An arginine on a loop stands out in the otherwise largely acidic binding site of this target, a VOC domain-containing protein from Pseudomonadota. The binder is a 75-residue minibinder that meets it with helices 1 and 3. All structures and binding outcomes here are computed, not measured.

Target sequence: MLLYVTLGSNDLETAGAFYDRALAPLGLKRRKEDEVEIGYGAEGDVRCRLWVVTPFNREAATIGNGSMVALEAESRAAVDAFHAAALAGGGTDEGAPGLRPFHANFYAAYVRDPDGNKLSAVCERPE

Starting binder: GEEAVKAIFLKAYDALELYRMAREAGDKKAAAFYFNELKKAVVLFEDWFSKNPKLKSKSITLYKSFYRRVKKLVQ

Co-folded model of the target and the binder:
């Protein structure tokens, strides 16, 4: 089981505003924050699952080509809301909500955050 | 150039870590010292940004974001 992931950012205020909006439909909220990082998790989480960070090596953040973080959504409506909120929050469209051919119930949307990090929300429930 | 603001950033980042460690340890004297170092860093950042308004890069964006968050901390 993945413990957490980190995503690099060069502007934490802008990234924080984006993730506050985009992650809310997925039940994730800002749980921890300081001057160099913002941590998101669900209400019952012992730890933050997703961190937006000033890079540890103190260099500017860059995009890992081919990297993507997929987040679990409890419903197709949550996937739709994630995508709409991300675009409204300054994200970039990388794939509108819809079924994907991977298996029968793979309903997903894809975006990039303001730093260019790619994200997906995925619902695998039959609807 | 950018080397001067990078030096300000690196020194301020170290001071921030030491400030947090001092706070965690309950060392009020060390915490006050590093808090003052952060206040000095804010002044140095502001001076550099005012003298270099046209320089742009991902690194300068990062330093400016860090500066804003440190400024909020020390106000």
């Amino acid at each position: 089981m993945l413990l957490y992931v980190t995503l690099g950012s060069n502007d934490l205020e802008t990234a924080g505003a984006f993730y506050d909006r985009a992650l809310a439909p997925l039940g994730l909220k800002r749980r921890k924050e300081d001057e160099v990082e913002i941590g998101y998790g669900a209400e019952g989480d012992v730890r933050c699952r997703l961190w937006v960070v000033t890079p540890f090596n103190r260099e500017a953040a860059t995009i890992g080509n081919g990297s993507m973080v997929a987040l679990e959504a409890e419903s197709r409506a949550a996937v739709d809301a994630f995508h709409a909120a991300a675009l409204a929050g300054g994200g970039t469209d990388e794939g509108a909500p819809g079924l994907r051919p991977f298996h029968a119930n793979f309903y997903a949307a894809y975006v990039r955050d303001p730093d260019g990090n790619k994200l997906s929300a995925v619902c695998e429930r039959p609807e | 150039g950018e080397e001067a603001v990078k030096a300000i950033f690196l020194k301020a980042y170290d001071a921030l870590e030491l400030y947090r460690m001092a706070r965690e340890a309950g060392d009020k004297k060390a915490a006050a010292f590093y808090f003052n170092e952060l206040k000095k860093a804010v002044v140095l950042f502001e001076d550099w940004f005012s003298k270099n308004p046209k320089l742009k890069s991902k690194s300068i964006t990062l330093y400016k974001s860090f500066y804003r968050r440190v400024k909020k901390l020390v106000q």

Each round mutates the reference, meaning the best design so far, and is compared with it. Residues belong to the binder unless marked as the target's.

## Round 1

Q: Is predicted binding preserved in the L16R/R69M variant?

A: No, it's greatly reduced. In the reference, L16 on helix 1 only grazes the target, while R69 on helix 3 forms salt bridges with target E13 and E33 and hydrogen bonds to the backbone of target D34 and E35. The variant cannot be placed reliably on the target. Uncharged methionine cannot replace those bonds, a likely cause, though neither mutation is tested alone.

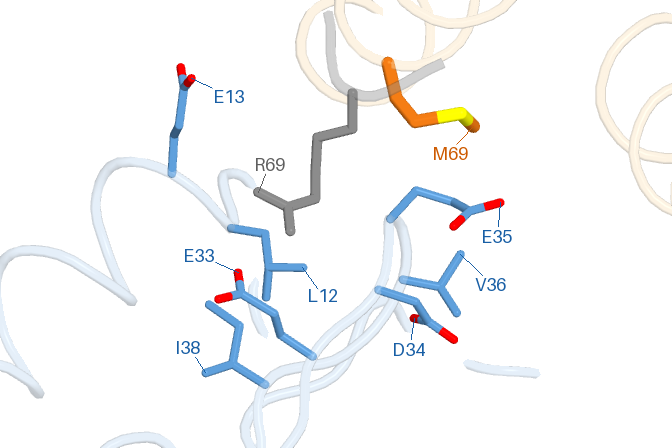
R69M near target E13, E33, D34 and E35, with the old side chain gray, the new one orange and target residues blue. Each close-up shows one of several predicted models, with close polar atoms joined by dashes; the text goes by what most predictions agree on, which may be fewer bonds.

## Round 2

Q: What do Y13F and R20N do to binding?

A: They sharply weaken predicted binding. On helix 1, Y13 rests against target V36 and R58, and R20 pairs with target D34 and E35. Phenylalanine drops a hydroxyl, and asparagine gives up charge and reach. The variant's position is too uncertain to show which loss matters.

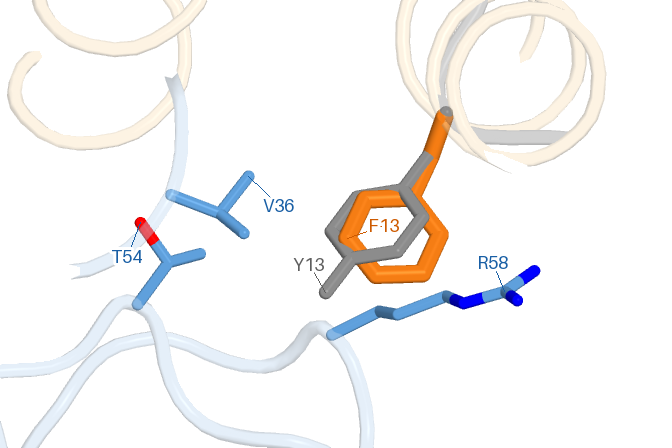
Y13F, overlaid on the reference pose, near target V36, T54 and R58.

## Round 3

Q: Would the R69K/L73M variant be a stronger or a weaker candidate for binding?

A: Much weaker, the prediction suggests, with no dependable bound arrangement. Lysine keeps the charge of R69 but lacks the branched head that bonds with several partners at once, so charge alone may be insufficient. Replacing L73, which lies against target E35, may also contribute.

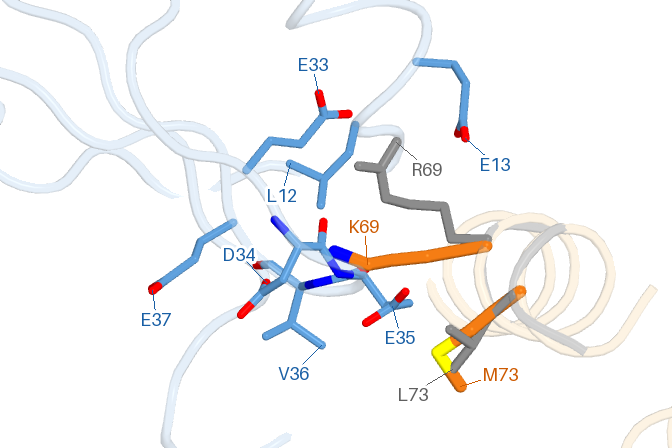
R69K and L73M, overlaid on the reference pose, near target E13, E33 and E35.

## Round 4

Q: Do S59M and L62Q make this binder stickier?

A: No, it is predicted to be less sticky. On helix 3, S59 only brushes target A60, whereas M59 lies against target E59 and A60. Q62 keeps leucine's contacts with target N10 and T54 and adds hydrogen bonds, but K6 loses its salt bridge to target E59. Perhaps the new bonds do not repay the cost of taking a polar side chain out of water.

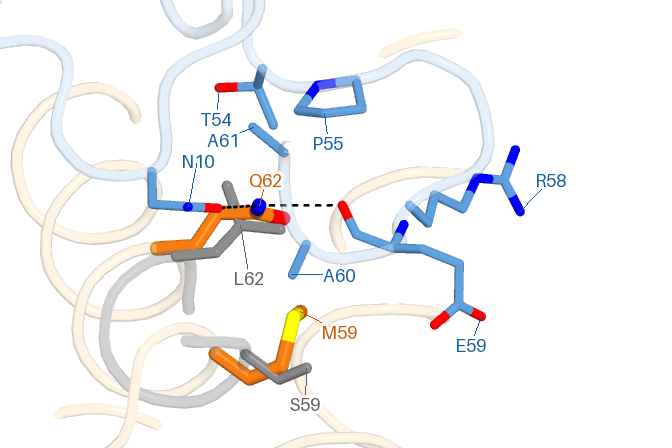
L62Q and S59M near target N10, T54, E59 and A60.

## Round 5

Q: Are R20H and Y67F expected to increase affinity?

A: No; little change is expected. H20 replaces arginine's salt bridges to target D34 and E35 with a hydrogen bond to the latter, so those bridges appear dispensable. Position 67 has no lasting target contact either way. The starting design remains the reference.

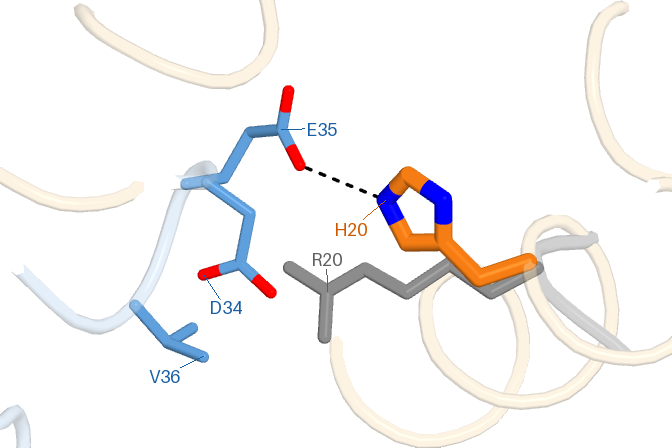
R20H near target D34 and E35.

## Round 6

Q: Is predicted binding preserved with R68K and L73Y?

A: No, it's heavily reduced, and no trustworthy complex emerges. In the reference, R68 pairs with target D11 and L73 leans on target E35. Lysine may reach its partner less well, or tyrosine may be too bulky, but the effects cannot be separated.

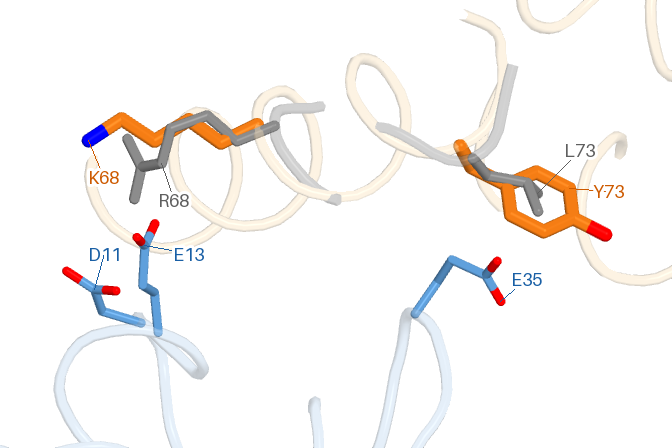
L73Y and R68K near target D11, E13 and E35.

## Round 7

Q: What do L16Y and S65H do to binding?

A: They greatly weaken modelled binding, leaving the binder's placement uncertain. S65 sits against target D11 and hydrogen bonds to target E13 and the backbone of target L12. A histidine ring may not fit so close to the main chain. Tyrosine also adds bulk where L16 skims target E35 and V36.

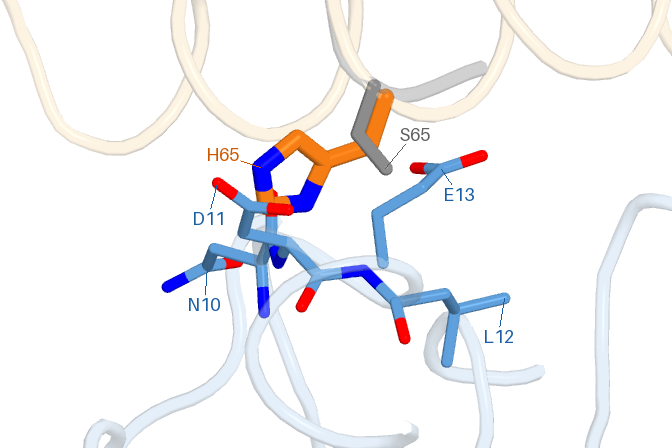
S65H, overlaid on the reference pose, near target D11, L12 and E13.

## Round 8

Q: Would the Y13W/K72R variant be a stronger or a weaker candidate?

A: Stronger, by prediction. W13 keeps tyrosine's contacts with target V36 and R58, and its larger ring also reaches target T54. On helix 3, K72 has no stable partner, whereas R72 forms a salt bridge with target E13. Either gain could be responsible, and both mutations enter the reference.

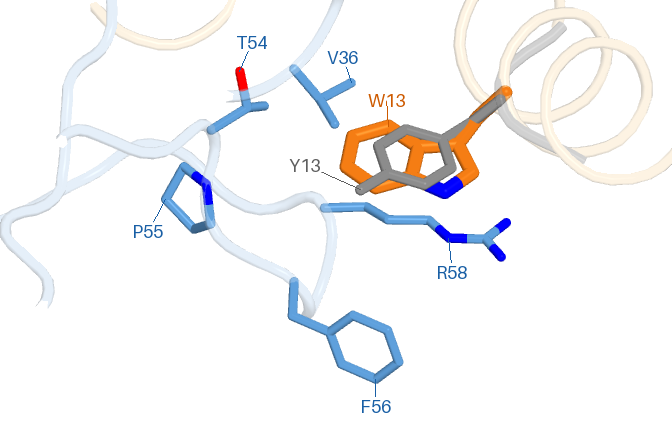
Y13W near target V36, T54 and R58.

## Round 9

Q: Do E17D and F66M make the binder stickier?

A: No, it is modelled as about equally sticky. The shorter D17 retains the salt bridge to target R58. M66 only grazes target V36, where phenylalanine sits snugly. Elsewhere, R68 gains a bridge to target D11 while L62 and S65 lose some packing, changes that may offset each other. Neither mutation is kept.

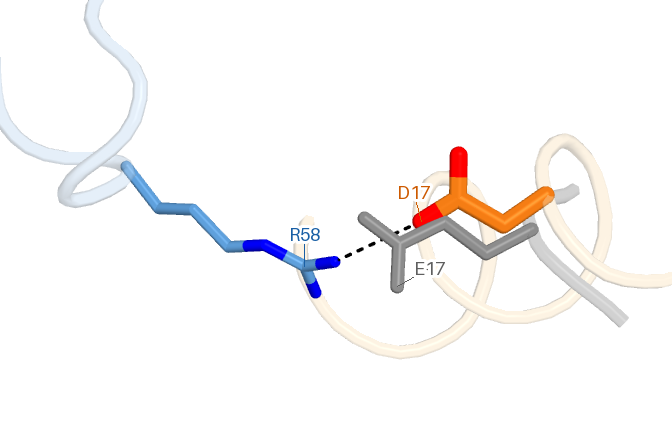
E17D beside target R58.

## Round 10

Q: Are F9R and L73F expected to increase affinity?

A: No; a large decrease is expected, with no reliable placement. F9 on helix 1 lies against target R58, so arginine here could bring like charges together. L73F also puts a rigid ring where leucine meets target E35.

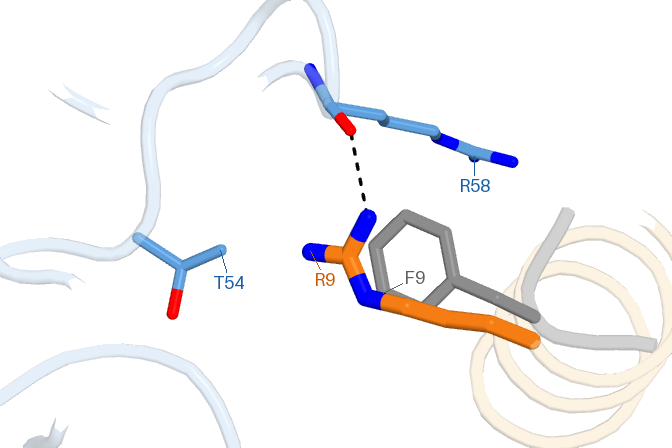
F9R near target T54 and R58.

## Round 11

Q: Is predicted binding preserved in the L62Y/R69P variant?

A: No, it's far lower, and the bound geometry is unresolved. Proline removes the side chain that bridges to target E13 and E33 and probably distorts helix 3. Tyrosine may also crowd the spot where L62 fits against target N10 and T54.

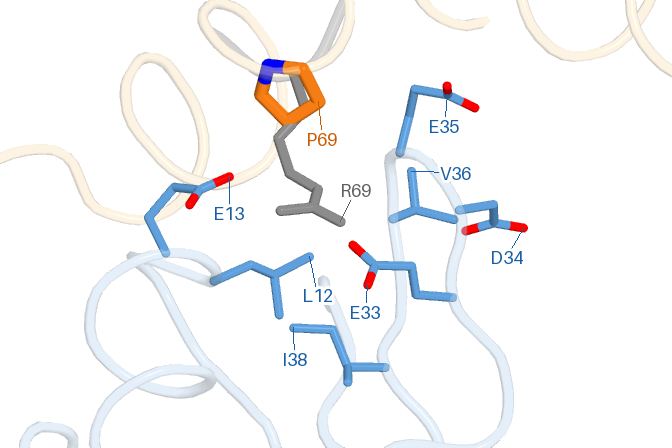
R69P, overlaid on the reference pose, near target E13, E33 and E35.

## Round 12

Q: What do F9E and L73K do to binding?

A: They severely weaken predicted binding, although both new charges complement nearby target residues. K73 keeps leucine's contact with target E35 and adds a salt bridge, but E9 scarcely meets target R58, against which phenylalanine packs. E17 also loses its bridge to target R58, and L62 its contact with target T54. The lost packing may outweigh the new charge pair.

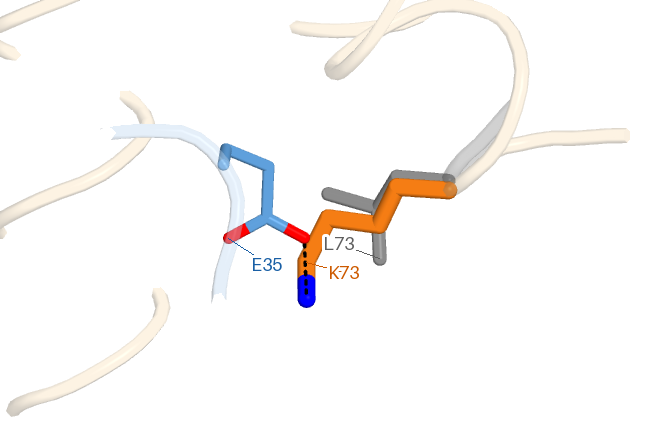
L73K beside target E35.

## Round 13

Q: Would the S59N/L62S variant be a stronger or a weaker candidate?

A: Far weaker, it seems from the prediction, which finds no convincing fit. Serine is probably too small and polar to replace L62 against target N10 and T54. S59 has only a glancing contact with target A60, though its mutation could still matter.

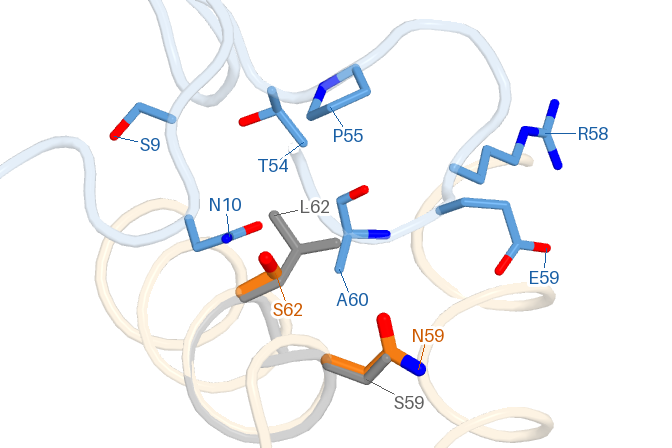
L62S and S59N, overlaid on the reference pose, near target N10, T54 and A60.

## Round 14

Q: Do L16F and L62K make the binder stickier?

A: No, it is computed to be much less sticky, with no settled position. Lysine may bury a charge where L62 meets target N10 and T54. Phenylalanine adds bulk where L16 now rests on target E35, without complementing that acid's charge.

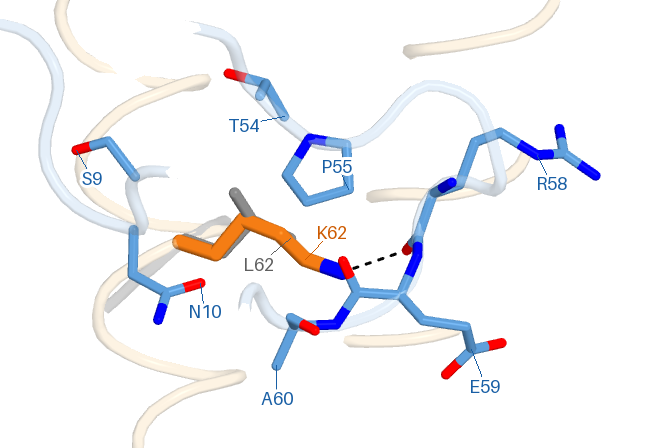
L62K near target N10 and T54.

## Round 15

Q: Are R20N and V70A expected to increase affinity?

A: No; a decrease is expected. N20 loses the salt bridges to target D34 and E35 and, unlike histidine, supplies no lasting contact in return. A70 gives up valine's faint touch on target E35, and R69 loses its bridge to target E13. Together these losses plausibly outweigh a new backbone hydrogen bond between L10 and target R58.

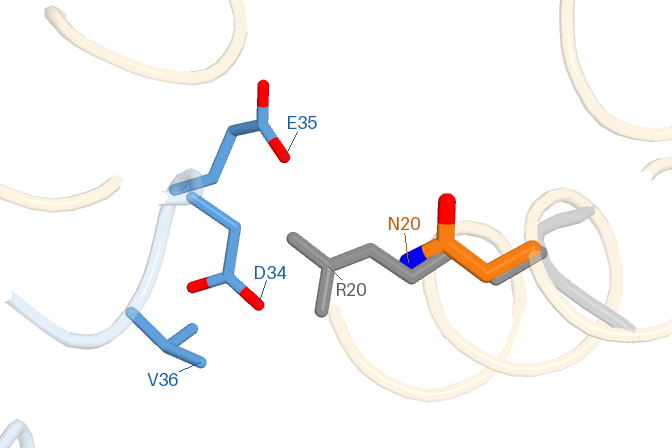
R20N near target D34 and E35.

## Round 16

Q: Is predicted binding preserved with L16R and A30G?

A: Preserved and improved. Where leucine simply rests on target E35, R16 forms salt bridges with target D34 and E35 and also lies against target V36. R20 loses its hold on target D34, and E17 its bridge to target R58, while R69 and V70 gain packing.

Position 30, on helix 2, has no stable target contact before or after, so R16 is the likelier contributor, though it is not isolated. This also points toward R69M as the problem in round 1, albeit in a different background. Both L16R and A30G join the reference.

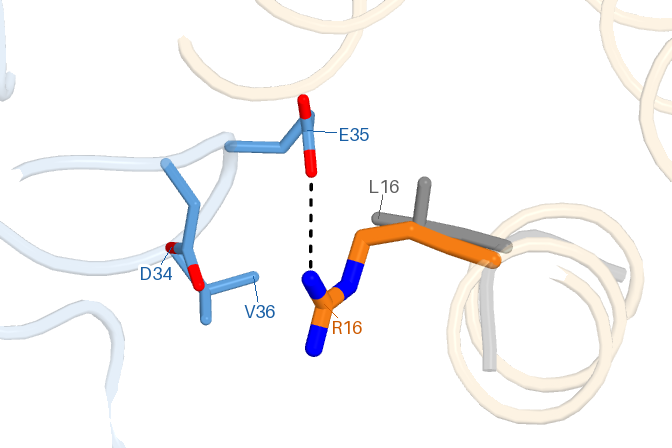
L16R near target D34, E35 and V36.

## Round 17

Q: What do D14W and R69L do to binding?

A: They weaken predicted binding drastically, and no credible complex forms. D14 pairs with target R58, and R69 with target E13 and E33. Hydrophobic replacements cannot make these salt bridges, so both helices probably lose an anchor.

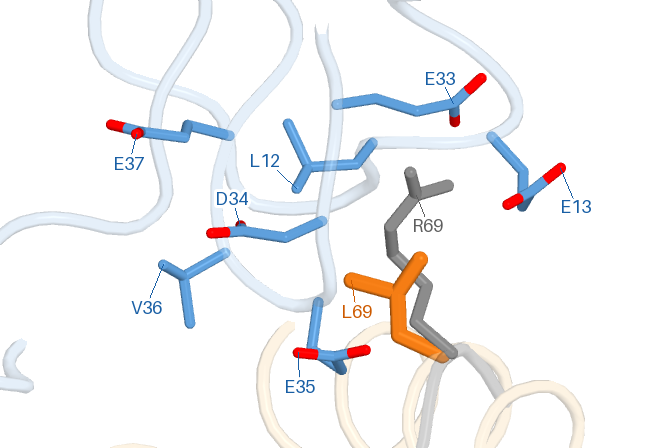
R69L, overlaid on the reference pose, near target L12, E13 and E33.

## Round 18

Q: Would the L10D/R20H variant be a stronger or a weaker candidate?

A: Stronger, according to the prediction. On helix 1, D10 exchanges leucine's packing against target R58 for a salt bridge and a backbone hydrogen bond. H20 trades a salt bridge with target E35 for a hydrogen bond, and K6 loses its bridge to target E59. Since the R20H variant in round 5 changes little, D10 is the more plausible source of the gain, though this is unproven. Both mutations are kept.

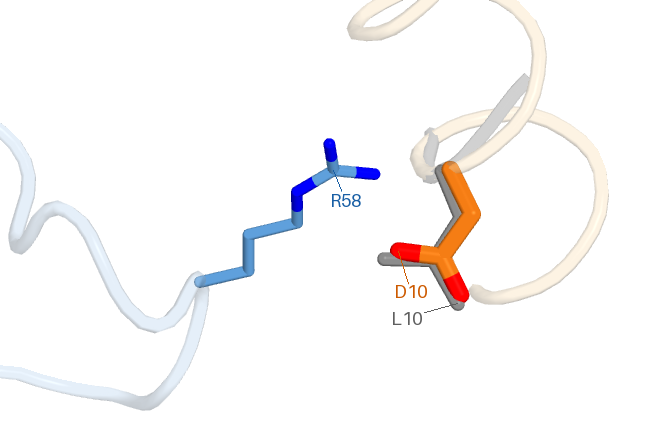
L10D beside target R58.

## The final design

The best design comes from round 18 and carries L10D, Y13W, L16R, R20H, A30G and K72R. It is predicted to bind far better than the start, with a confidently modelled interface.

Final binder: GEEAVKAIFDKAWDARELYHMAREAGDKKGAAFYFNELKKAVVLFEDWFSKNPKLKSKSITLYKSFYRRVKRLVQ

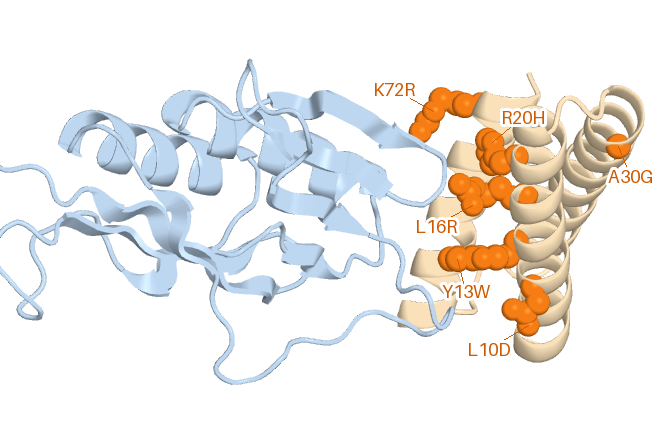
The final complex, with the target pale blue, the binder pale orange and side chains that differ from the start as orange spheres.

## What this target wants

Because the mutations come in pairs, preferences at single positions are inferences. Around target R58, the predictions favor aromatic packing from F9 and W13, together with acids at positions 10 and 14. Facing target E13, E33, D34 and E35, they favor arginines at 16, 69 and 72, with histidine or arginine at 20. They also favor keeping leucine at 62 against target N10 and T54, a small serine at 65 beside the target backbone, and leucine at 73.

The predictions argue against replacing R69, even with lysine, and against charge at 9, asparagine at 20, polar or bulky residues at 62, and larger side chains at 65 or 73. Added salt bridges and hydrogen bonds do not guarantee better predicted binding, particularly when they come at the expense of F9, L62 or L73.